The surface that the binder covers on 2-iminobutanoate/2-iminopropanoate deaminase is built mostly from helices, with loops at their edges, and it mixes hydrophobic side chains with polar and charged ones. The binder is a nanobody, which meets this surface with its three variable loops (CDR1, CDR2 and CDR3) and part of its framework. Every structure and outcome here comes from computational prediction, and no binding has been measured.

Target sequence: MKLIYTDQAPAAVGPYSQAVQLSNGFLYISGQLGFDPKTMVLGTDIQTQASQVLANINAILIAANYNKNNVVKTTILLKDINDFSVVNEVYETFFGLHKPARSTFAVKDLPKAGLVEIEIIAFK

Starting nanobody: QVQLVESGGGLVQAGGSLRLSCGASGTLENIYMMGWYRQASGKQRELVASIDSDGIAGYADSVKGRFTISRDNAKNTVYLQMNSLKPEDTAVYYCKAMELSGGRLSMYWGQGTQVTVSS

Predicted starting complex, target first:
């Protein structure tokens, strides 16, 4: 089992890793919020946060020698379900015609008043 | 400012072919994806073909085997070769790009080009 780290995504500020890679080819990426990895400032709107979430995920994938086409499952957590269409546009542009399995749902609150959080399972 | 410009649309008979191009007027740094969307009258815009930074292409089932997306890295241009066109391919076709620059992802749309396939 290998713990993944990159300074191109927000540092883990608690008892977790950015990602965990298993020897069987699975990669588990912790739920990402829309923080800028250098400033740790959260974007001001849903489109900015969703874009930064996917940029952070991409940085972690690269650090593990995976890419977006290795993603098999996504889970999208929304503070407000009415933000689904905006998040979905950014998500579709990021993945293109690669279509991972997906769950999407609204939650009562996200850490640090985030608007969107996405977690990833990848395999290769 | 980056602008995407489509060309190559027009009127064609069923069974015919068209080739769409999409070029950027500015500099794009890290291009994650370029793709073609289409919107038929009264329908939602849908992604029909995409190509990523590694050159891996994807296609919607409705166009698979008939459409081919390709990329000219030297010209920063993406193409859509559309063969065996059907009346149901009639739509406005839009180019889209996603760029990573300065740790941020940005999306850009073209203005669209009309494709009309007559029976």

Residues are numbered sequentially along each chain, without an antibody numbering scheme. At the start, the nanobody's Met98, Leu105 and Met107 in CDR3 lie against the target's helices, while its Lys96 forms a salt bridge with target Glu89. Each trial makes one or more swaps in the parent, meaning the best design so far.

The first trial changes Tyr32 to Leu in CDR1, Asp54 to Glu in CDR2 and Gly103 to Gln in CDR3, and the modelled interaction gets much stronger. Tyr32 touched target Asn58 and Phe94, whereas Leu32 here makes a backbone hydrogen bond to target Lys68. Glu54, one carbon longer than Asp, turns a glancing contact with target Asn67 into a hydrogen bond. Gln103 keeps glycine's backbone bond to target Gln52 and adds a side chain that hydrogen bonds to target Gln8 and rests on Pro37. Longer reach plausibly helps at both polar sites, though the credit cannot be divided. All three swaps pass into the new parent.

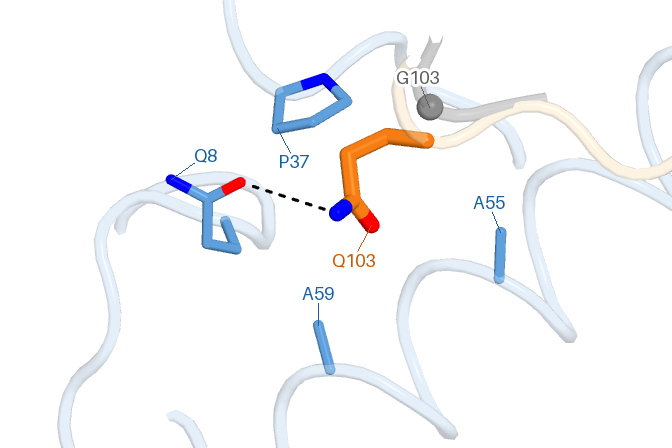
Gly103 to Gln near target Gln8, Pro37, Ala55 and Ala59, with the old residue in gray, the new side chain in orange and the target's residues in blue. Only one of the repeated predictions is pictured each time, with dashes for its possible hydrogen bonds; the discussion ignores those that don't recur across predictions.

Trial 2 changes Arg104 to Lys in CDR3, which is predicted to boost binding. Arginine only grazed target Gln52, but lysine hydrogen bonds to it and forms a salt bridge with target Asp36. Both residues are positive, so the likely difference is shape, with lysine's compact amino group fitting where a broad guanidinium does not. Lys104 is carried forward.

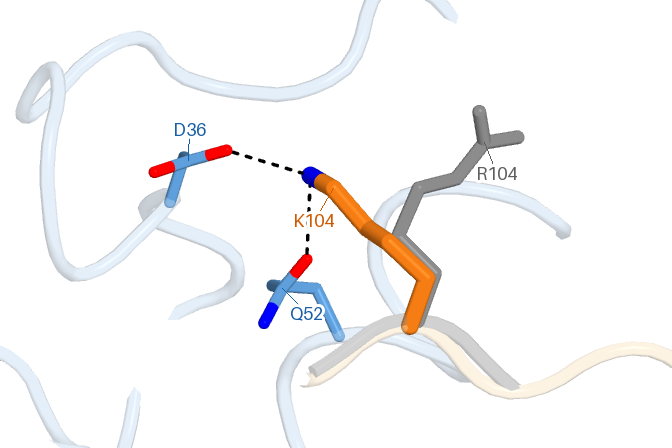
Arg104 to Lys, with target Asp36 and Gln52.

Trial 3 combines Ser50 to Gly and Gly58 to Leu in CDR2 with Lys96 to Leu in CDR3, and computed binding goes down. Removing the serine side chain costs a hydrogen bond to the backbone of target Leu97 and contact with target Gly96, although the new Leu58 lies against both residues. The binder's Leu96 still touches target Thr93 but can neither hydrogen bond to it nor pair with target Glu89, which turns to framework Arg45. The added hydrophobic contact apparently fails to repay the polar losses, and the parent stays.

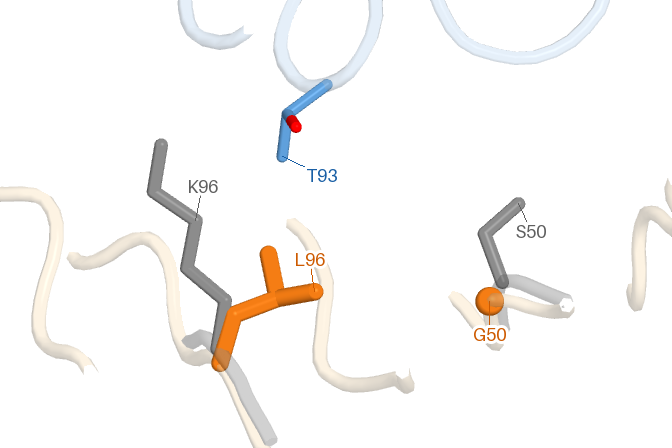
Lys96 to Leu and Ser50 to Gly, with target Thr93 drawn and the old binder laid onto the new pose.

With Leu32 to Glu, Tyr59 to Phe in CDR2 and Leu105 to Ser, trial 4 gives a far poorer predicted binder. Glu32 finds no lasting partner, and position 59 only brushes target Leu97 with either ring. Leu105 covered target Ser51, Leu54 and Ala55, whereas the small, polar serine hydrogen bonds to target Gln47, Thr48 and Ser51. The whole pose shifts, and framework Tyr37 loses its bond to target Glu92. New hydrogen bonds can evidently accompany a poorer overall fit.

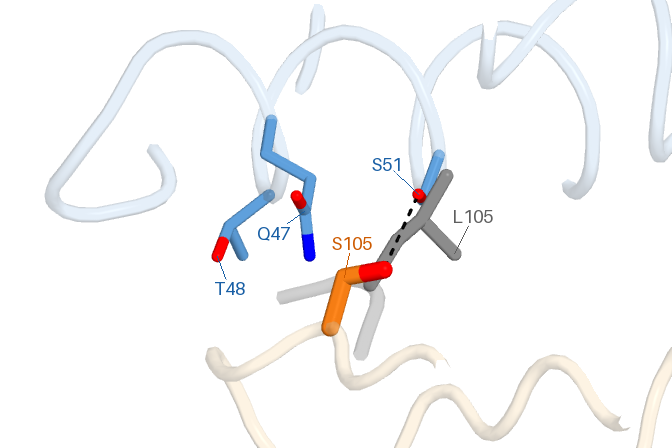
Leu105 to Ser, with target Gln47, Thr48 and Ser51, and the old binder laid onto the new pose.

Trial 5, with Ile56 to Pro in CDR2, Gln103 to Thr and Leu105 to Ile, is inferior by the score. Proline gives up a faint contact with target Asn69, while Ile105 covers the same three target residues as leucine. Thr103 touches target Pro37 and keeps the backbone bond to Gln52, but no longer reaches Gln8. That lost bond is a plausible cause, though the swaps are not separated here.

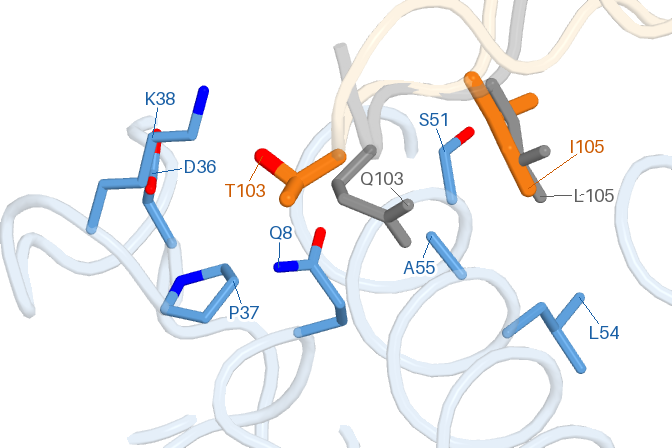
Gln103 to Thr and Leu105 to Ile, with target Gln8, Asp36, Pro37, Lys38, Ser51, Leu54 and Ala55.

In trial 6, Ile56 to Thr leaves predicted binding about level. Both side chains merely skim target Asn69, which suggests that this peripheral position accepts a polar or a hydrophobic residue of similar shape. The parent keeps Ile56.

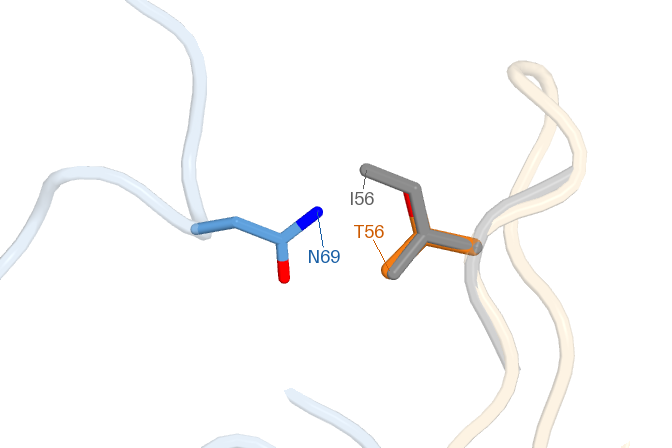
Ile56 to Thr beside target Asn69.

Trial 7 brings together Gly58 to Asn, Tyr59 to Phe and Lys104 to Arg, and the modelled interaction gets much weaker. The binder's Asn58 settles against target Leu97, but its Ser50 loses the bond to that residue's backbone, and Phe59 remains marginal. Arg104 gives up both target Asp36 and Gln52 for a slight touch on Thr48. This agrees with trial 2, although undoing that swap need not explain the whole drop.

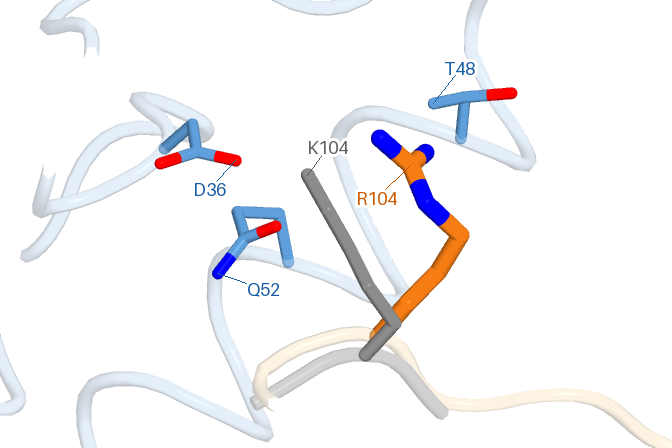
Lys104 to Arg, with target Asp36, Thr48 and Gln52.

Computed binding falls steeply in trial 8, which changes Leu32 to Ser, Glu54 to Gln and Leu105 to Ile. In the parent, these positions meet the target at Lys68, Asn67 and the helix around Leu54, respectively. The variant has no reliable predicted pose, so there are no new contacts to explain the result. Ile105 kept its packing in trial 5, so it cannot simply be blamed.

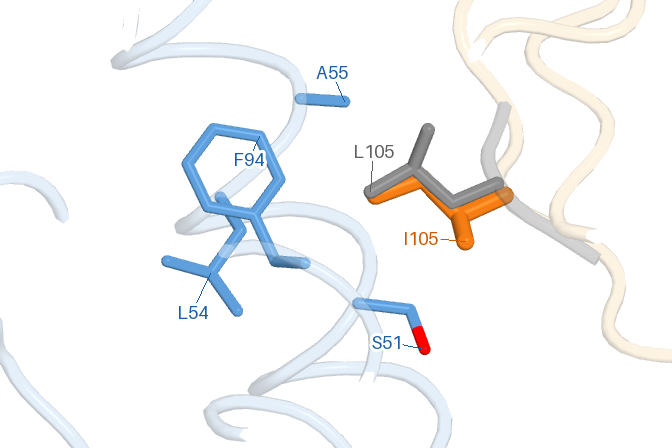
Leu105 to Ile, with target Ser51, Leu54, Ala55 and Phe94.

Trial 9 makes Lys96 to Leu alone, a swap predicted to diminish binding sharply. Leucine again keeps contact with target Thr93 while losing the hydrogen bond to it and the salt bridge to target Glu89. The binder's Arg45 picks up Glu89, but appears to be no substitute. This site seems to need lysine's charged tip as well as its hydrocarbon stem. The milder loss in trial 3, which included this swap, warns that effects do not simply add.

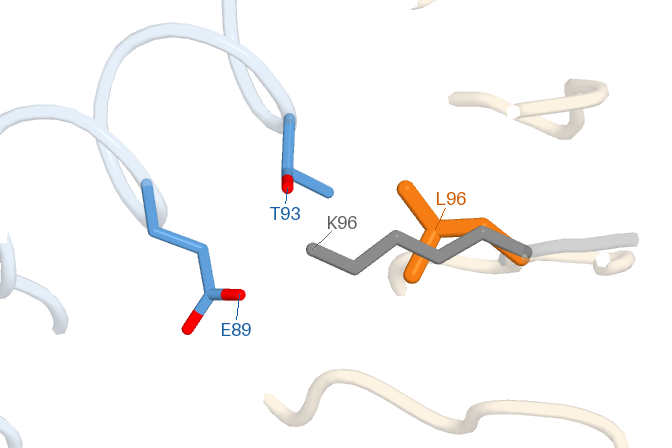
Lys96 to Leu, with target Glu89 and Thr93.

Gly58 to Thr, the only swap in trial 10, makes a much poorer predicted binder. Glycine hardly touches target Leu97, and the threonine variant cannot be placed with confidence, so contacts offer no explanation. Glycine may allow a backbone shape or a close approach that other residues disturb. That would fit the losses in trials 3 and 7, although leucine and asparagine both found room there.

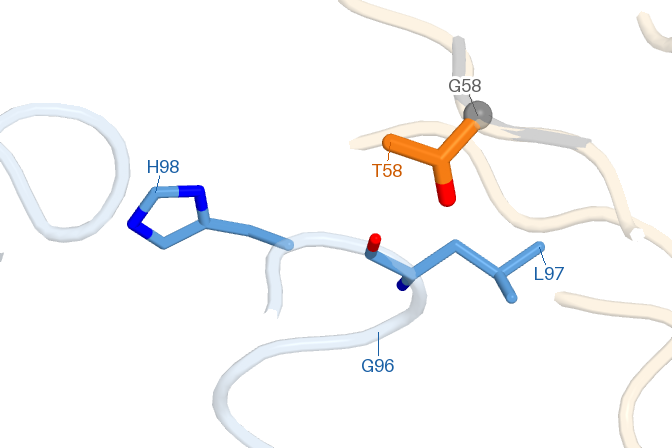
Gly58 to Thr, with target Gly96, Leu97 and His98, and the variant laid onto the earlier design's pose.

Trial 11 changes Met33 to Asn in CDR1, Ser50 to Gly and Lys104 to Arg, and is far inferior by the score. Asn33 trades methionine's packing on target Thr93 and Gly96 for hydrogen bonds to target Lys68 and the backbone of Thr93 and Phe94. Meanwhile, Gly50 loses the bond to target Leu97, and Arg104 holds no steady contact. Those losses could account for the decline, so asparagine's own effect remains unknown.

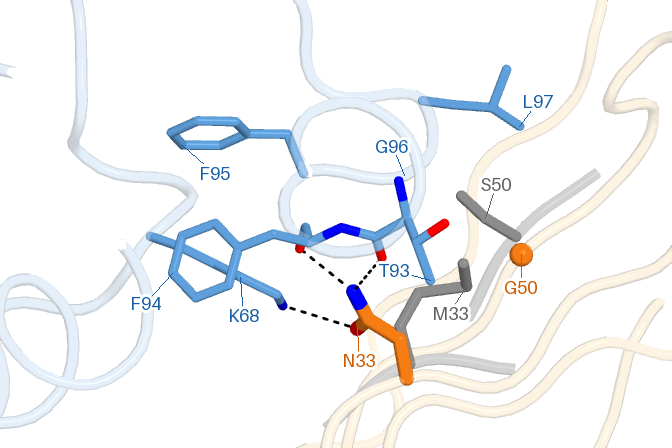
Met33 to Asn and Ser50 to Gly, with target Lys68, Thr93, Phe94, Phe95, Gly96 and Leu97.

For trial 12, Asp52 to Asn in CDR2 joins Gly58 to Asp and Leu105 to Phe, and computed binding goes far down. The swaps remove the charge from a residue that hydrogen bonds to target Asn69, put a charge near target Leu97 and bring a bulky ring to leucine's helical patch. Any of these could be disruptive, but no dependable pose emerges to distinguish them.

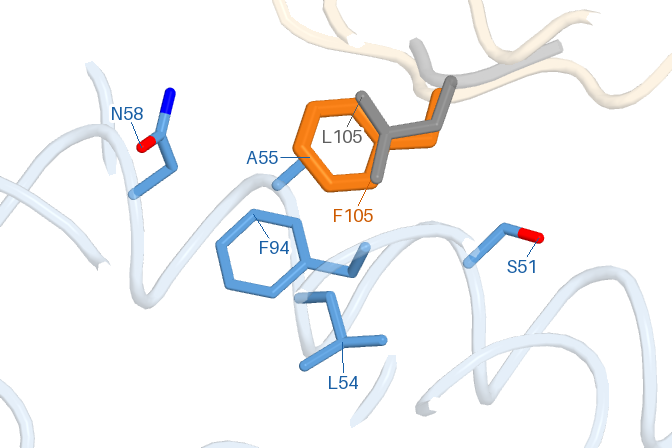
Leu105 to Phe, with target Ser51, Leu54, Ala55, Asn58 and Phe94.

In trial 13, Gln103 to Leu makes the modelled interaction much weaker. Leucine lies against target Gln8, Pro37 and Lys38 and preserves the backbone bond to Gln52, but it has no amide to hydrogen bond with Gln8. Glycine and threonine also lacked that bond, so the polar partnership appears to matter more than extra packing.

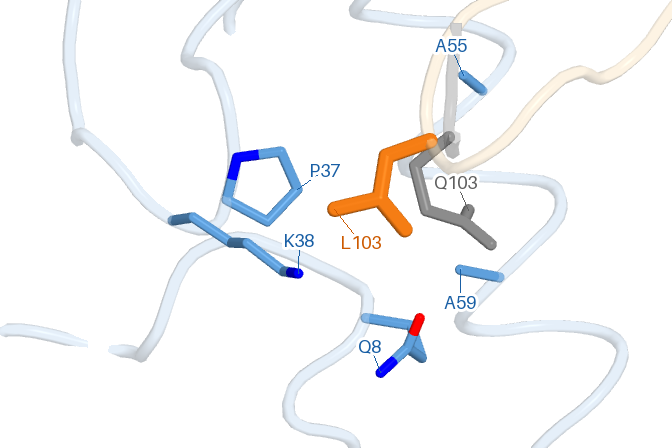
Gln103 to Leu, with target Gln8, Pro37, Lys38, Ala55 and Ala59.

Trial 14 changes Glu29 to Asp and Met33 to Ile in CDR1 and Ser53 to Asp in CDR2, yielding a better predicted binder. Position 29 has no steady target contact in either form. Ile33 leaves methionine's place on target Thr93 and Gly96 to lean on target Lys68, while Leu32 loses its backbone bond to that lysine. Asp53 just reaches Lys68, which serine did not. Hydrophobic contact with the lysine's stem and negative charge near its tip may both help, but the contacts explain the gain only loosely. All three swaps enter the parent.

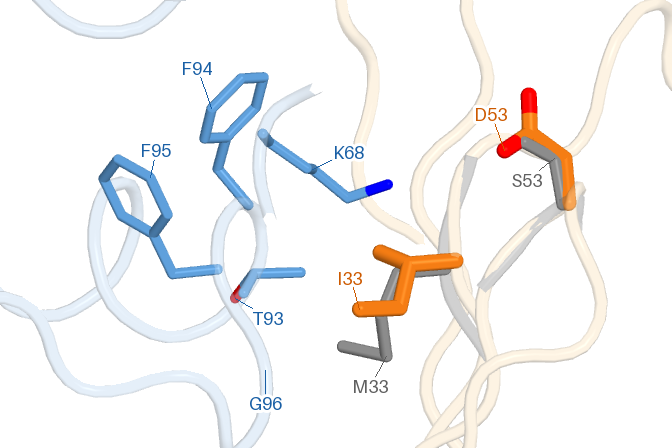
Met33 to Ile and Ser53 to Asp, with target Lys68, Thr93, Phe94, Phe95 and Gly96.

Trial 15, Met98 to Thr in CDR3, is predicted to diminish binding greatly. Methionine spans target Thr93 and Phe94, whereas the shorter threonine stays on Thr93, bonding to its backbone, and lets go of Phe94. The binder's Lys96 also loses its salt bridge, and Leu105 slips off target Leu54. A new salt bridge from Asp53 to target Lys68 does not make up the difference, which suggests that methionine's long hydrophobic chain helps seat the whole loop.

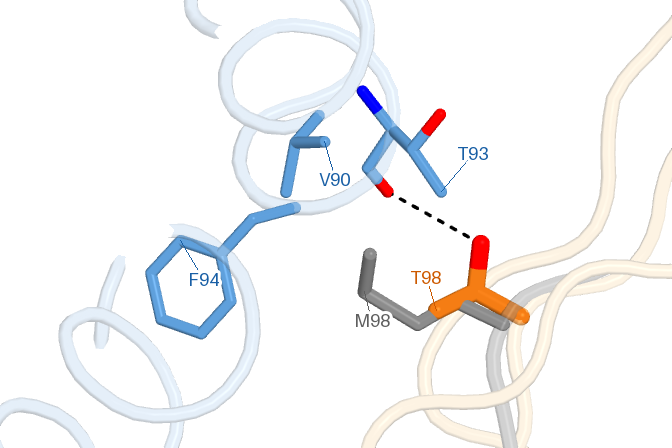
Met98 to Thr, with target Val90, Thr93 and Phe94.

The best design overall is that of trial 14. It carries Asp29, Leu32, Ile33, Asp53, Glu54, Gln103 and Lys104, has a confidently modelled interface, and is a far better predicted binder than the start.

Final nanobody: QVQLVESGGGLVQAGGSLRLSCGASGTLDNILIMGWYRQASGKQRELVASIDDEGIAGYADSVKGRFTISRDNAKNTVYLQMNSLKPEDTAVYYCKAMELSGQKLSMYWGQGTQVTVSS

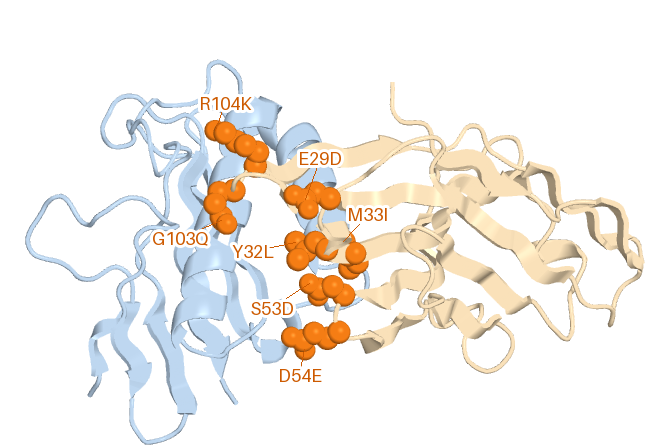
The whole final complex, with the target in pale blue, the binder in pale orange and the side chains that differ from the start as orange spheres.

On this target, the predictions favor a hydrophobic centre. In the final model, the binder's Met98 and Met107 cover target Thr93 and its neighbours, Leu32 rests on target Asn58 and Phe94, and Leu105 covers target Ser51, Leu54 and Ala55. Around that centre, single swaps support three precise polar contacts: binder Lys96 with target Glu89 and Thr93, Gln103 with target Gln8, and Lys104 with target Asp36 and Gln52.

With less direct evidence, the predictions also favor the hydroxyls of binder Ser50, bonded to the backbone of target Leu97, and Tyr37, bonded to target Glu92. The same goes for acidic CDR2 residues facing target Asn67, Lys68 and Asn69, where the binder's Asp52 forms a salt bridge with Lys68 in the final model. Binder position 56 tolerates threonine. The computed results argue against leucine at binder positions 96 or 103, arginine at 104, a short polar residue at 98, and replacing Gly58, even though that glycine scarcely meets the target.